# Minibinder variants against a Microbacterium DUF4123 protein

The target is a DUF4123 domain-containing protein from Microbacterium.

Target sequence: MSDQIDADPFWSVVHRRHPDLDIVLLPPDQTTPADSGQDRDAPEPFAHEHLSVVDDTWARLVGHGMPSSVARWIPGPTSDSVCHSVTLTLGDADEAIALAHLRSAADVLTSQGWRVFLPPTGMPRVMADRPSTLGDEQLLFGYAAKNRNLFLRLNSTGLPVGSQTAYELIEAA

Starting minibinder: SNYKRAFVRLPNGESFILVYDEDVDSDDEIDLMGYANFNYPSDMPPSGKKIILEVEKLAKEYLKKLYKEKKAAQ

A model of the two together, with the target as the first chain:
């Protein structure tokens, strides 16, 4: 049992609902870089390659429209790593067409090596992951009827950039 | 941004890490929060993914509360 968890306004709720979970709050990474000395230029080429993967995935799942794109760096699976997260959003998406794309997505993604999970409730969506070098790549493909948005979010494998570089990339996002 | 990280171990021995930003800019962005904020092994069984979905729901409720309180304090 952790007094830290019981004092946390979010995790205390989670723990009450699921008392059999073991929850540990992780400290923010504030340390000096002591890692492998990852190349400072690695984030930009990595992001460009990941954008190509995202665009290809949109082409396979949807294949039309001009979605808007938001890219950012988010914390990776370790304190010295980041993931590149890209969200493509197609506005004013016809619901029937979007749901048809969602219904087809499981087979398309499975053929590309993704492990697919179809949540039984909530917003219509397809979730997927696949093994990679540092953590798993993760994908969310969904339709937000409230906004009429068809969206694809793809998170890359983790990129070890060192603790200081990770902090800077995430703060600039 | 104000990223938080938490490690969660399930009773079956599997685990995940949730990464979330308490400094959200809009209610619509919270609604789009999802599965991609969780880092877990690809072989997580369905029972574990079900717990992840419940934690996702609770996280959205929490972040919406924070956002509402932030706006009310302005």
């Amino acid at each position: 049992m952790s007094d830290q968890i019981d004092a946390d306004p979010f995790w205390s709720v989670v723990h009450r609902r699921h008392p059999d979970l073991d929850i540990v709050l992780l400290p923010p990474d504030q340390t000096t870089p002591a890692d492998s000395g990852q190349d400072r230029d690695a984030p930009e080429p990595f992001a460009h390659e990941h954008l190509s993967v995202v665009d290809d995935t949109w082409a396979r799942l949807v294949g039309h429209g001009m979605p808007s794109s938001v890219a950012r760096w988010i914390p990776g699976p370790t304190s010295d790593s980041v993931c590149h997260s890209v969200t493509l959003t197609l506005g004013d998406a016809d619901e029937a067409i979007a749901l048809a794309h969602l219904r087809s997505a499981a087979d398309v993604l499975t053929s590309q090596g993704w492990r697919v999970f179809l949540p039984p409730t909530g917003m219509p969506r397809v979730m997927a992951d696949r093994p990679s070098t540092l953590g798993d790549e993760q994908l969310l493909f969904g339709y937000a009827a409230k906004n009429r948005n068809l969206f694809l979010r793809l998170n890359s494998t983790g990129l070890p950039v060192g603790s200081q570089t990770a902090y800077e990339l995430i703060e600039a996002a | 941004s104000n990223y938080k990280r938490a490690f969660v171990r399930l009773p079956n021995g599997e685990s995940f890490i949730l990464v979330y930003d308490e400094d959200v800019d809009s209610d619509d962005e919270i609604d789009l929060m999802g599965y991609a904020n969780f880092n877990y092994p690809s072989d997580m069984p369905p029972s574990g993914k079900k717990i992840i979905l419940e934690v996702e729901k609770l996280a959205k409720e929490y972040l919406k509360k924070l956002y509402k309180e932030k706006k009310a304090a302005q």

All structures and binding changes here are computational predictions, not measurements.

## Round 1: p.Ser1Leu/p.Tyr35Val

The pair p.Ser1Leu/p.Tyr35Val scores about level with the starting design, which remains the parent sequence. In binder helix 1, Tyr35 rests against target Met127 and Ala128 and hydrogen-bonds to Asp129, whereas the shorter valine finds no lasting partner. At the binder's N-terminus, leucine replaces a glancing contact with packing against target Ile170 and Ala173. The effects may cancel, or both may be small.

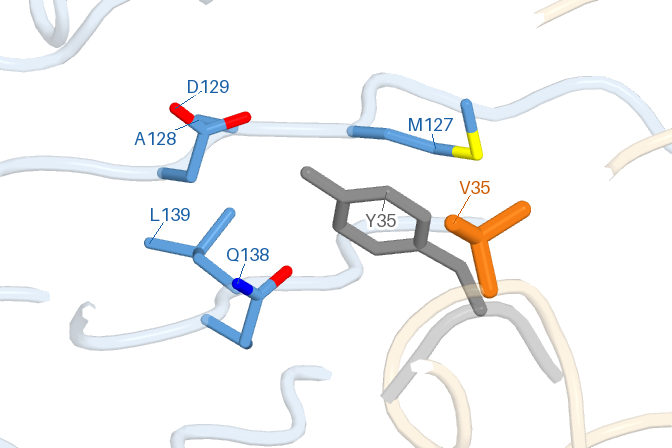
Binder p.Tyr35Val, with the old side chain gray, the new one orange, and target Met127, Ala128 and Asp129 among the residues in blue. Throughout, dashed lines are the polar contacts of just the one model drawn; the discussion ignores those that don't recur across predictions.

## Round 2: p.Val19Trp/p.Asp31Trp

Predicted affinity falls with p.Val19Trp/p.Asp31Trp, and neither mutation is kept. On binder strand 2, Trp19 retains valine's contact with target Pro75 and adds Ile74. Binder position 31, in helix 1, trades a salt bridge to target Lys146 for packing against Met123. Binder Tyr20 also loses its hydrogen bond to target Trp11, so the added bulk may cost more in polar contacts than it returns.

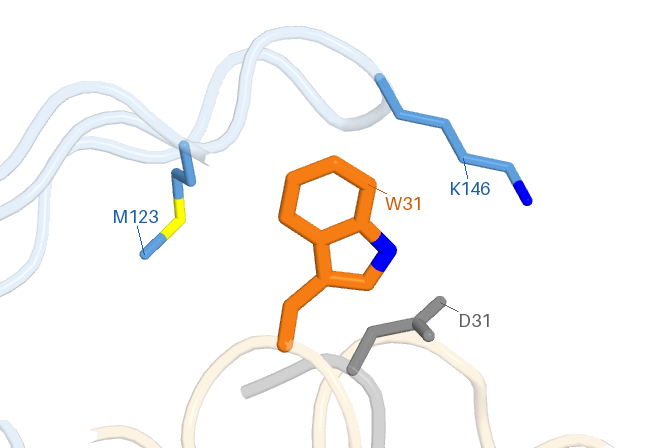
Binder p.Asp31Trp with target Met123 and Lys146.

## Round 3: p.Tyr62Leu

The mutation p.Tyr62Leu brings a large predicted loss and is dropped. Tyr62, in binder helix 2, lies against target Pro9 and Phe10. The leucine variant cannot be placed reliably on the target, so its contacts are unknown. A flat aromatic face plausibly suits these two rings better than a shorter, branched side chain.

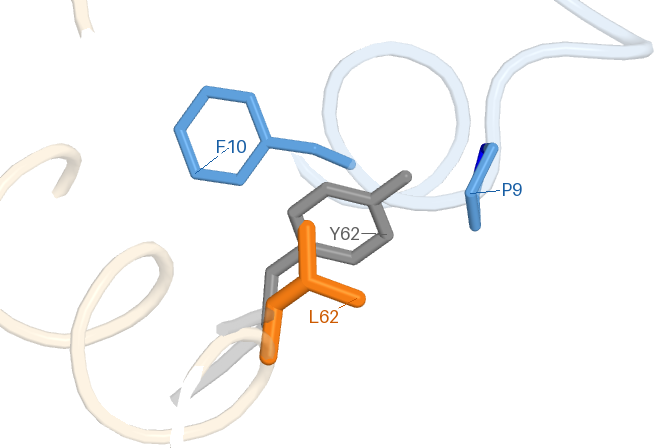
Binder p.Tyr62Leu with target Pro9 and Phe10.

## Round 4: p.Ala59Lys

With p.Ala59Lys, predicted affinity is essentially unchanged, and the parent sequence stays. Both alanine and lysine touch target Phe10 from binder helix 2. Elsewhere, binder Tyr20 and Leu58 gain packing while Asp31 and Tyr35 lose polar contacts. The site appears to have room for a longer side chain, though lysine offers no net benefit.

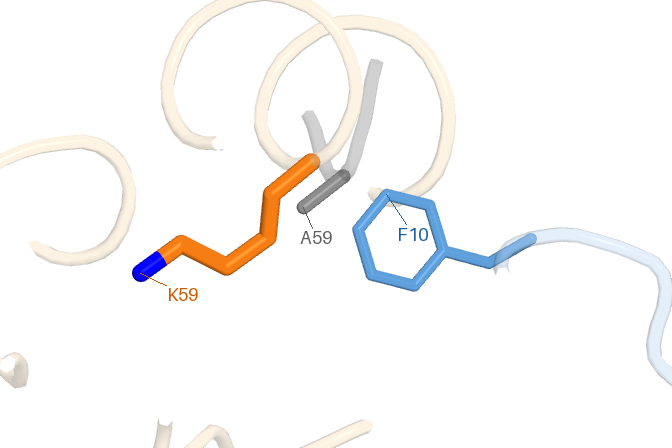
Binder p.Ala59Lys beside target Phe10.

## Round 5: p.Arg9Lys/p.Asn39His

The variant p.Arg9Lys/p.Asn39His scores far above the parent sequence and replaces it. Binder position 9, on strand 1, keeps its backbone hydrogen bond to target Asp22. On binder strand 3, Asn39 only grazes target Pro77 and Gln138, whereas histidine settles against Gly76 and Pro77. Its ring may give this target loop a broader surface to lean on, although this round alone cannot separate the two mutations.

Binder Ser1 and Arg5 also gain hydrogen bonds to target Glu171 and Gly76, respectively, while binder Tyr35 and Ala36 lose theirs to target Asp129 and Asn155.

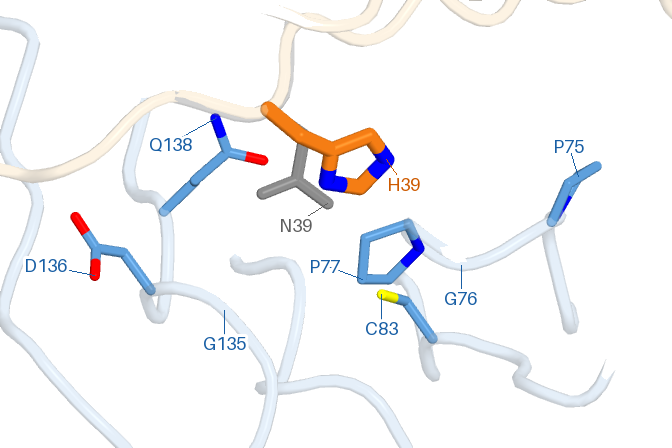
Binder p.Asn39His with target residues including Gly76, Pro77 and Gln138.

## Round 6: p.Leu18Arg/p.Tyr62Phe

Combining p.Leu18Arg/p.Tyr62Phe makes predicted affinity fall sharply, so both are discarded. Leu18, on binder strand 2, covers target Phe10 and Trp11, while arginine instead hydrogen-bonds to the backbone of target Gly76. Binder Tyr20 loses its hydrogen bond to target Trp11 as well. Because binder Phe62 still meets target Pro9 and Phe10, replacing a hydrophobic leucine with a charge is the likelier cause, but the missing tyrosine hydroxyl could contribute.

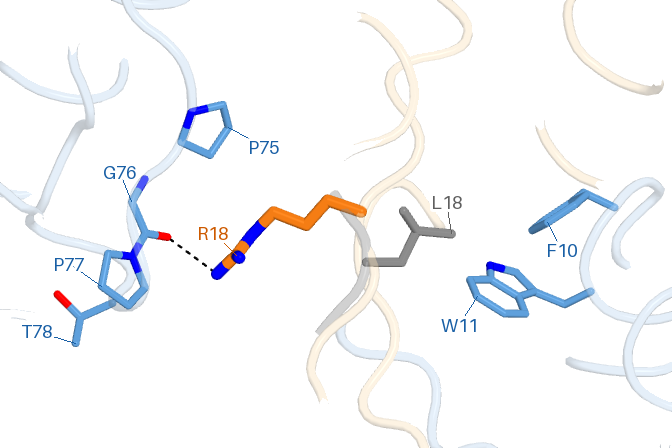
Binder p.Leu18Arg with target Phe10, Trp11 and Pro75 through Thr78.

## Round 7: p.Lys9Arg

The reversion p.Lys9Arg makes no appreciable predicted difference, and the parent sequence keeps lysine. Either residue bonds to target Asp22 through the backbone, an interaction that needs no particular side-chain group. This points to binder His39 as the source of the predicted gain in round 5.

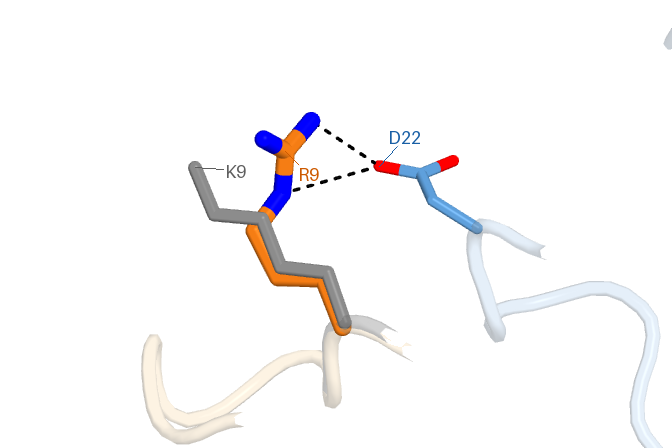
Binder p.Lys9Arg beside target Asp22.

## Round 8: p.Ala59Tyr

Introducing p.Ala59Tyr gives a predicted gain, and the variant becomes the parent sequence. Tyrosine contacts target Phe10 just as alanine does, but probably covers more of the ring, without the charge that lysine brings. Farther away, binder Arg5 gains hydrogen bonds to the backbone of target Pro77 and Thr78. Binder Leu18 and Tyr20 no longer touch target Phe10, so the effect may involve a wider adjustment.

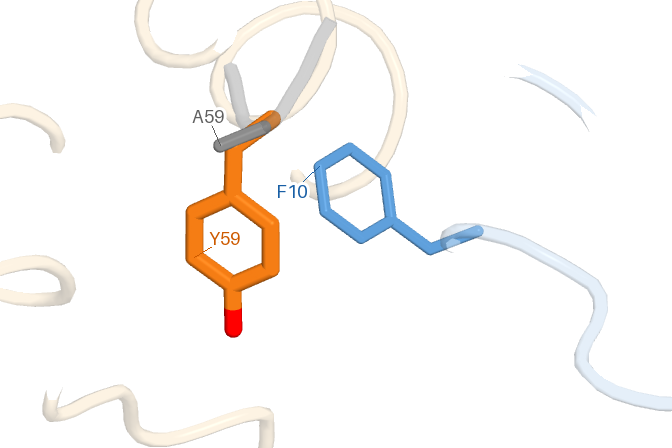
Binder p.Ala59Tyr beside target Phe10.

## Round 9: p.Phe7Tyr

The p.Phe7Tyr variant scores below the parent sequence and is set aside. On binder strand 1, tyrosine preserves the backbone hydrogen bond to target Val24 and adds packing against Val24 and Leu26. Other contacts shift in both directions, and they do not clearly explain the result. One possibility is that a hydroxyl is poorly accommodated beside these nonpolar residues.

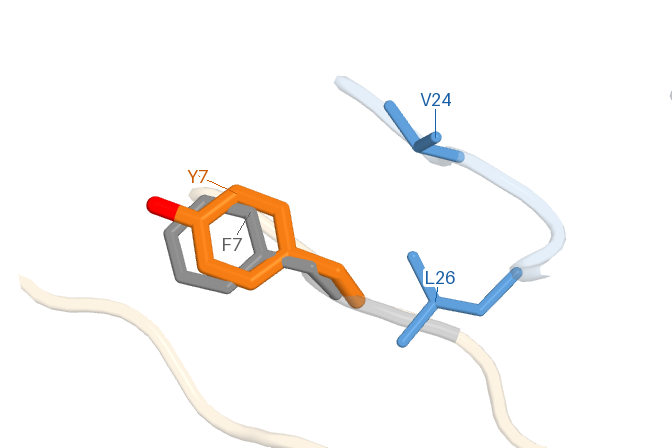
Binder p.Phe7Tyr with target Val24 and Leu26.

## Round 10: p.Gly34Gln/p.Leu53Met

For p.Gly34Gln/p.Leu53Met the result is a predicted loss, leaving the parent sequence in place. Gly34, in binder helix 1, only brushes target Arg153, while glutamine hydrogen-bonds to target Arg72. In binder helix 2, methionine meets the same target residues as leucine: Phe117, Pro119 and Met127. Glycine's backbone freedom or leucine's compact shape may matter, but neither is tested alone.

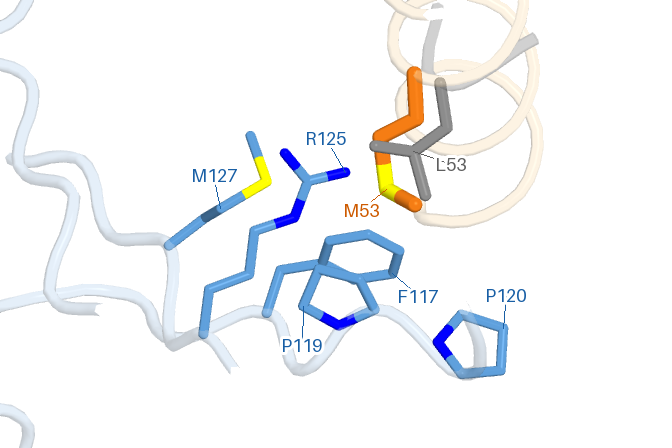
Binder p.Leu53Met with target residues including Phe117, Pro119 and Met127.

## Round 11: p.Ala6Trp/p.Lys9His

The pair p.Ala6Trp/p.Lys9His scores far below the parent sequence and is not carried forward. Ala6, on binder strand 1, touches target Trp11, and tryptophan additionally reaches target Ile5, Ile23, Val24 and Leu25. Binder His9 retains the backbone bond to target Asp22. The extra contacts may reflect crowding where the two proteins' strands pair, though a cost from histidine cannot be excluded.

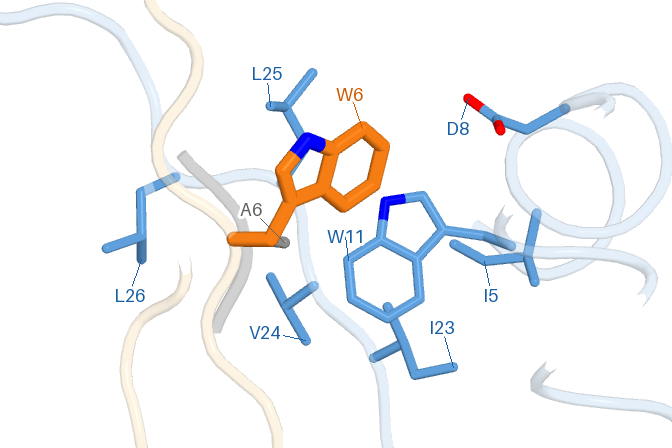
Binder p.Ala6Trp with target residues including Ile5, Trp11, Ile23, Val24 and Leu25.

## Round 12: p.Phe7Asn/p.Val55Ile

With p.Phe7Asn/p.Val55Ile, predicted affinity falls, and the parent sequence stands. Binder Asn7 keeps the backbone bond to target Val24 and touches Leu26. In binder helix 2, Ile55 adds target Val14 to valine's contacts with Phe10 and Trp11. Meanwhile, binder Arg5 gives up its hydrogen bonds to the target's Gly76 to Thr78 backbone and bonds to target Pro27 instead. That rearrangement may contribute, and either mutation could be responsible.

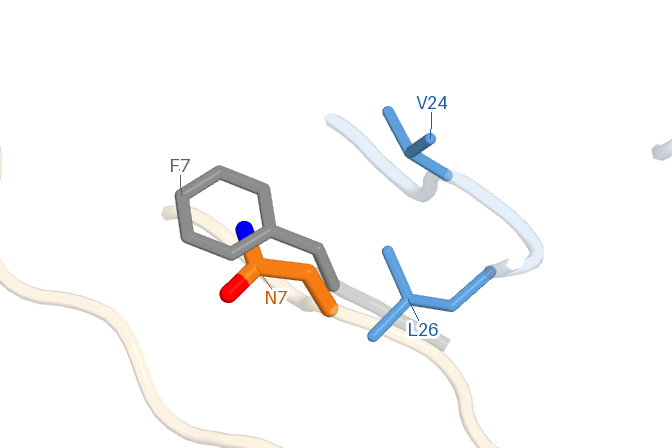
Binder p.Phe7Asn with target Val24 and Leu26.

## Round 13: p.Val8Met/p.Lys49Phe

Together, p.Val8Met/p.Lys49Phe produce a large predicted loss and are rejected. On binder strand 1, methionine takes valine's place among target Trp11, Leu21 and Ile23. Binder position 49, in helix 2, contacts target Phe117 with either side chain. Binder Val55 loses contact with target Phe10 and Trp11, so the longer methionine may wedge the helix away, although the phenylalanine could also play a part.

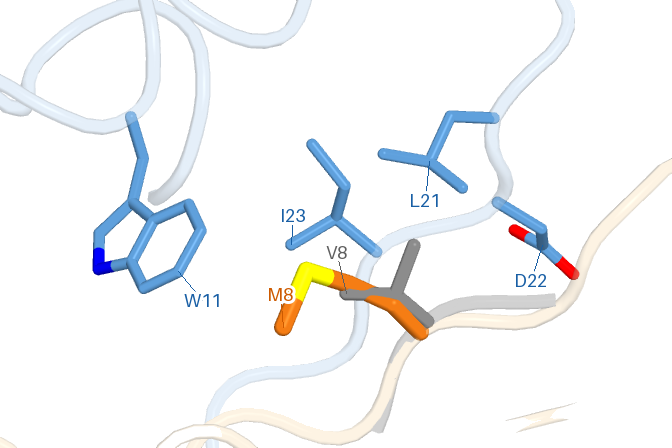
Binder p.Val8Met with target Trp11, Leu21, Asp22 and Ile23.

## Round 14: p.Val8Lys/p.Glu56Ile

Under p.Val8Lys/p.Glu56Ile, predicted affinity falls steeply, and neither mutation is retained. In the parent sequence, binder Val8 sits among nonpolar target side chains, and Glu56 in helix 2 forms a salt bridge with target Arg125. No dependable bound arrangement emerges for the variant. Putting a charge in a hydrophobic site and removing a charge pair are both plausible costs.

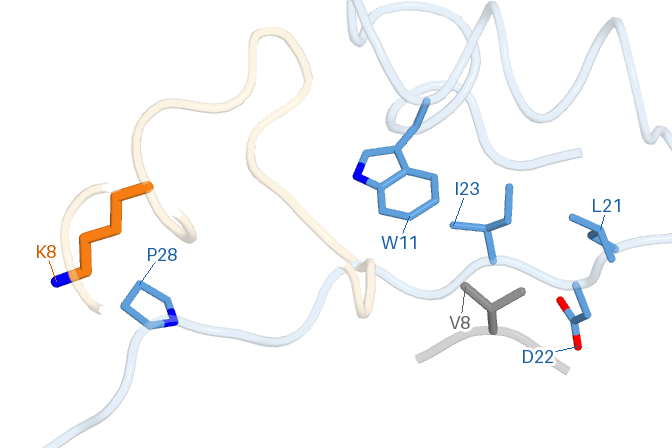
Binder p.Val8Lys, overlaid on the parent sequence's pose, with target residues including Trp11, Leu21 and Ile23.

## Round 15: p.Leu10Val/p.Tyr59Ile

The variant p.Leu10Val/p.Tyr59Ile scores on a par with the parent sequence and does not replace it. Binder position 10, on strand 1, only skims target Leu21 with either residue. Binder Ile59 keeps tyrosine's contact with target Phe10, though binder Val55 loses its packing on Phe10 and Trp11. Unless the mutations offset each other, position 59 seems to need uncharged bulk more than an aromatic ring.

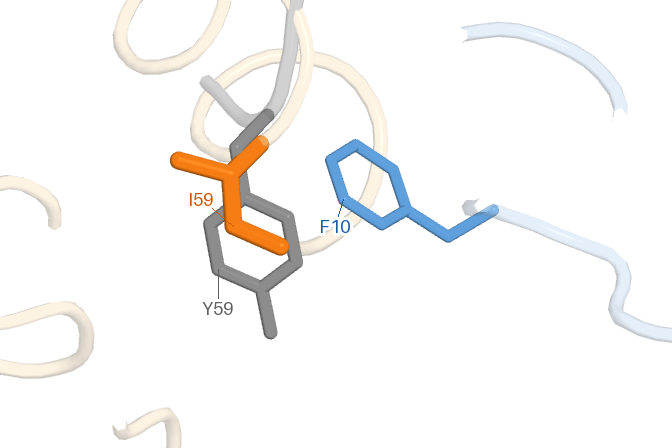
Binder p.Tyr59Ile beside target Phe10.

## p.Arg9Lys/p.Asn39His/p.Ala59Tyr

The best design overall carries p.Arg9Lys/p.Asn39His/p.Ala59Tyr, from rounds 5 and 8. It scores far above the starting design, and its interface is predicted with confidence.

Final sequence: SNYKRAFVKLPNGESFILVYDEDVDSDDEIDLMGYANFHYPSDMPPSGKKIILEVEKLYKEYLKKLYKEKKAAQ

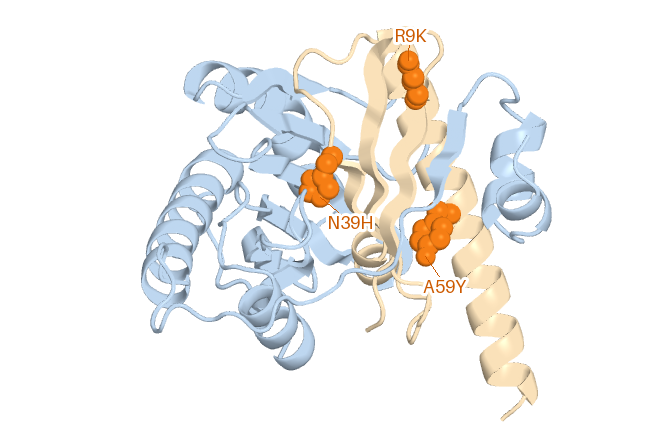
The final complex, with the target pale blue, the binder pale orange and the side chains of p.Arg9Lys/p.Asn39His/p.Ala59Tyr as orange spheres.

## What the target wants from a binder

The predictions favor a strand that pairs its backbone with target Asp22, Val24 and Leu26, together with close hydrophobic cover for target Phe10 and Trp11. On the binder strands, that means small Ala6, nonpolar Phe7, compact Val8 and hydrophobic Leu18, with Tyr20 hydrogen-bonding to target Trp11. Binder position 9 accepts lysine or arginine. In binder helix 2, tyrosine is favored at 62, and a sizeable uncharged residue such as tyrosine, or probably isoleucine, at 59.

Around this core, the clearest predicted gain comes from binder His39 against target Pro77. The final model also places binder Arg5 along the target's Gly76 to Thr78 loop, binder Leu53 against target Phe117, and binder Glu54 and Glu56 opposite target Arg17 and Arg125, though none of these is tested alone.

The predictions disfavor leucine at binder position 62 and tyrosine at 7. Paired mutations further suggest avoiding extra bulk at 6 or 8 and positive charge at 8 or 18. Several variants add contacts yet score below their parent sequence, so fit appears to matter more than how many target residues a side chain reaches.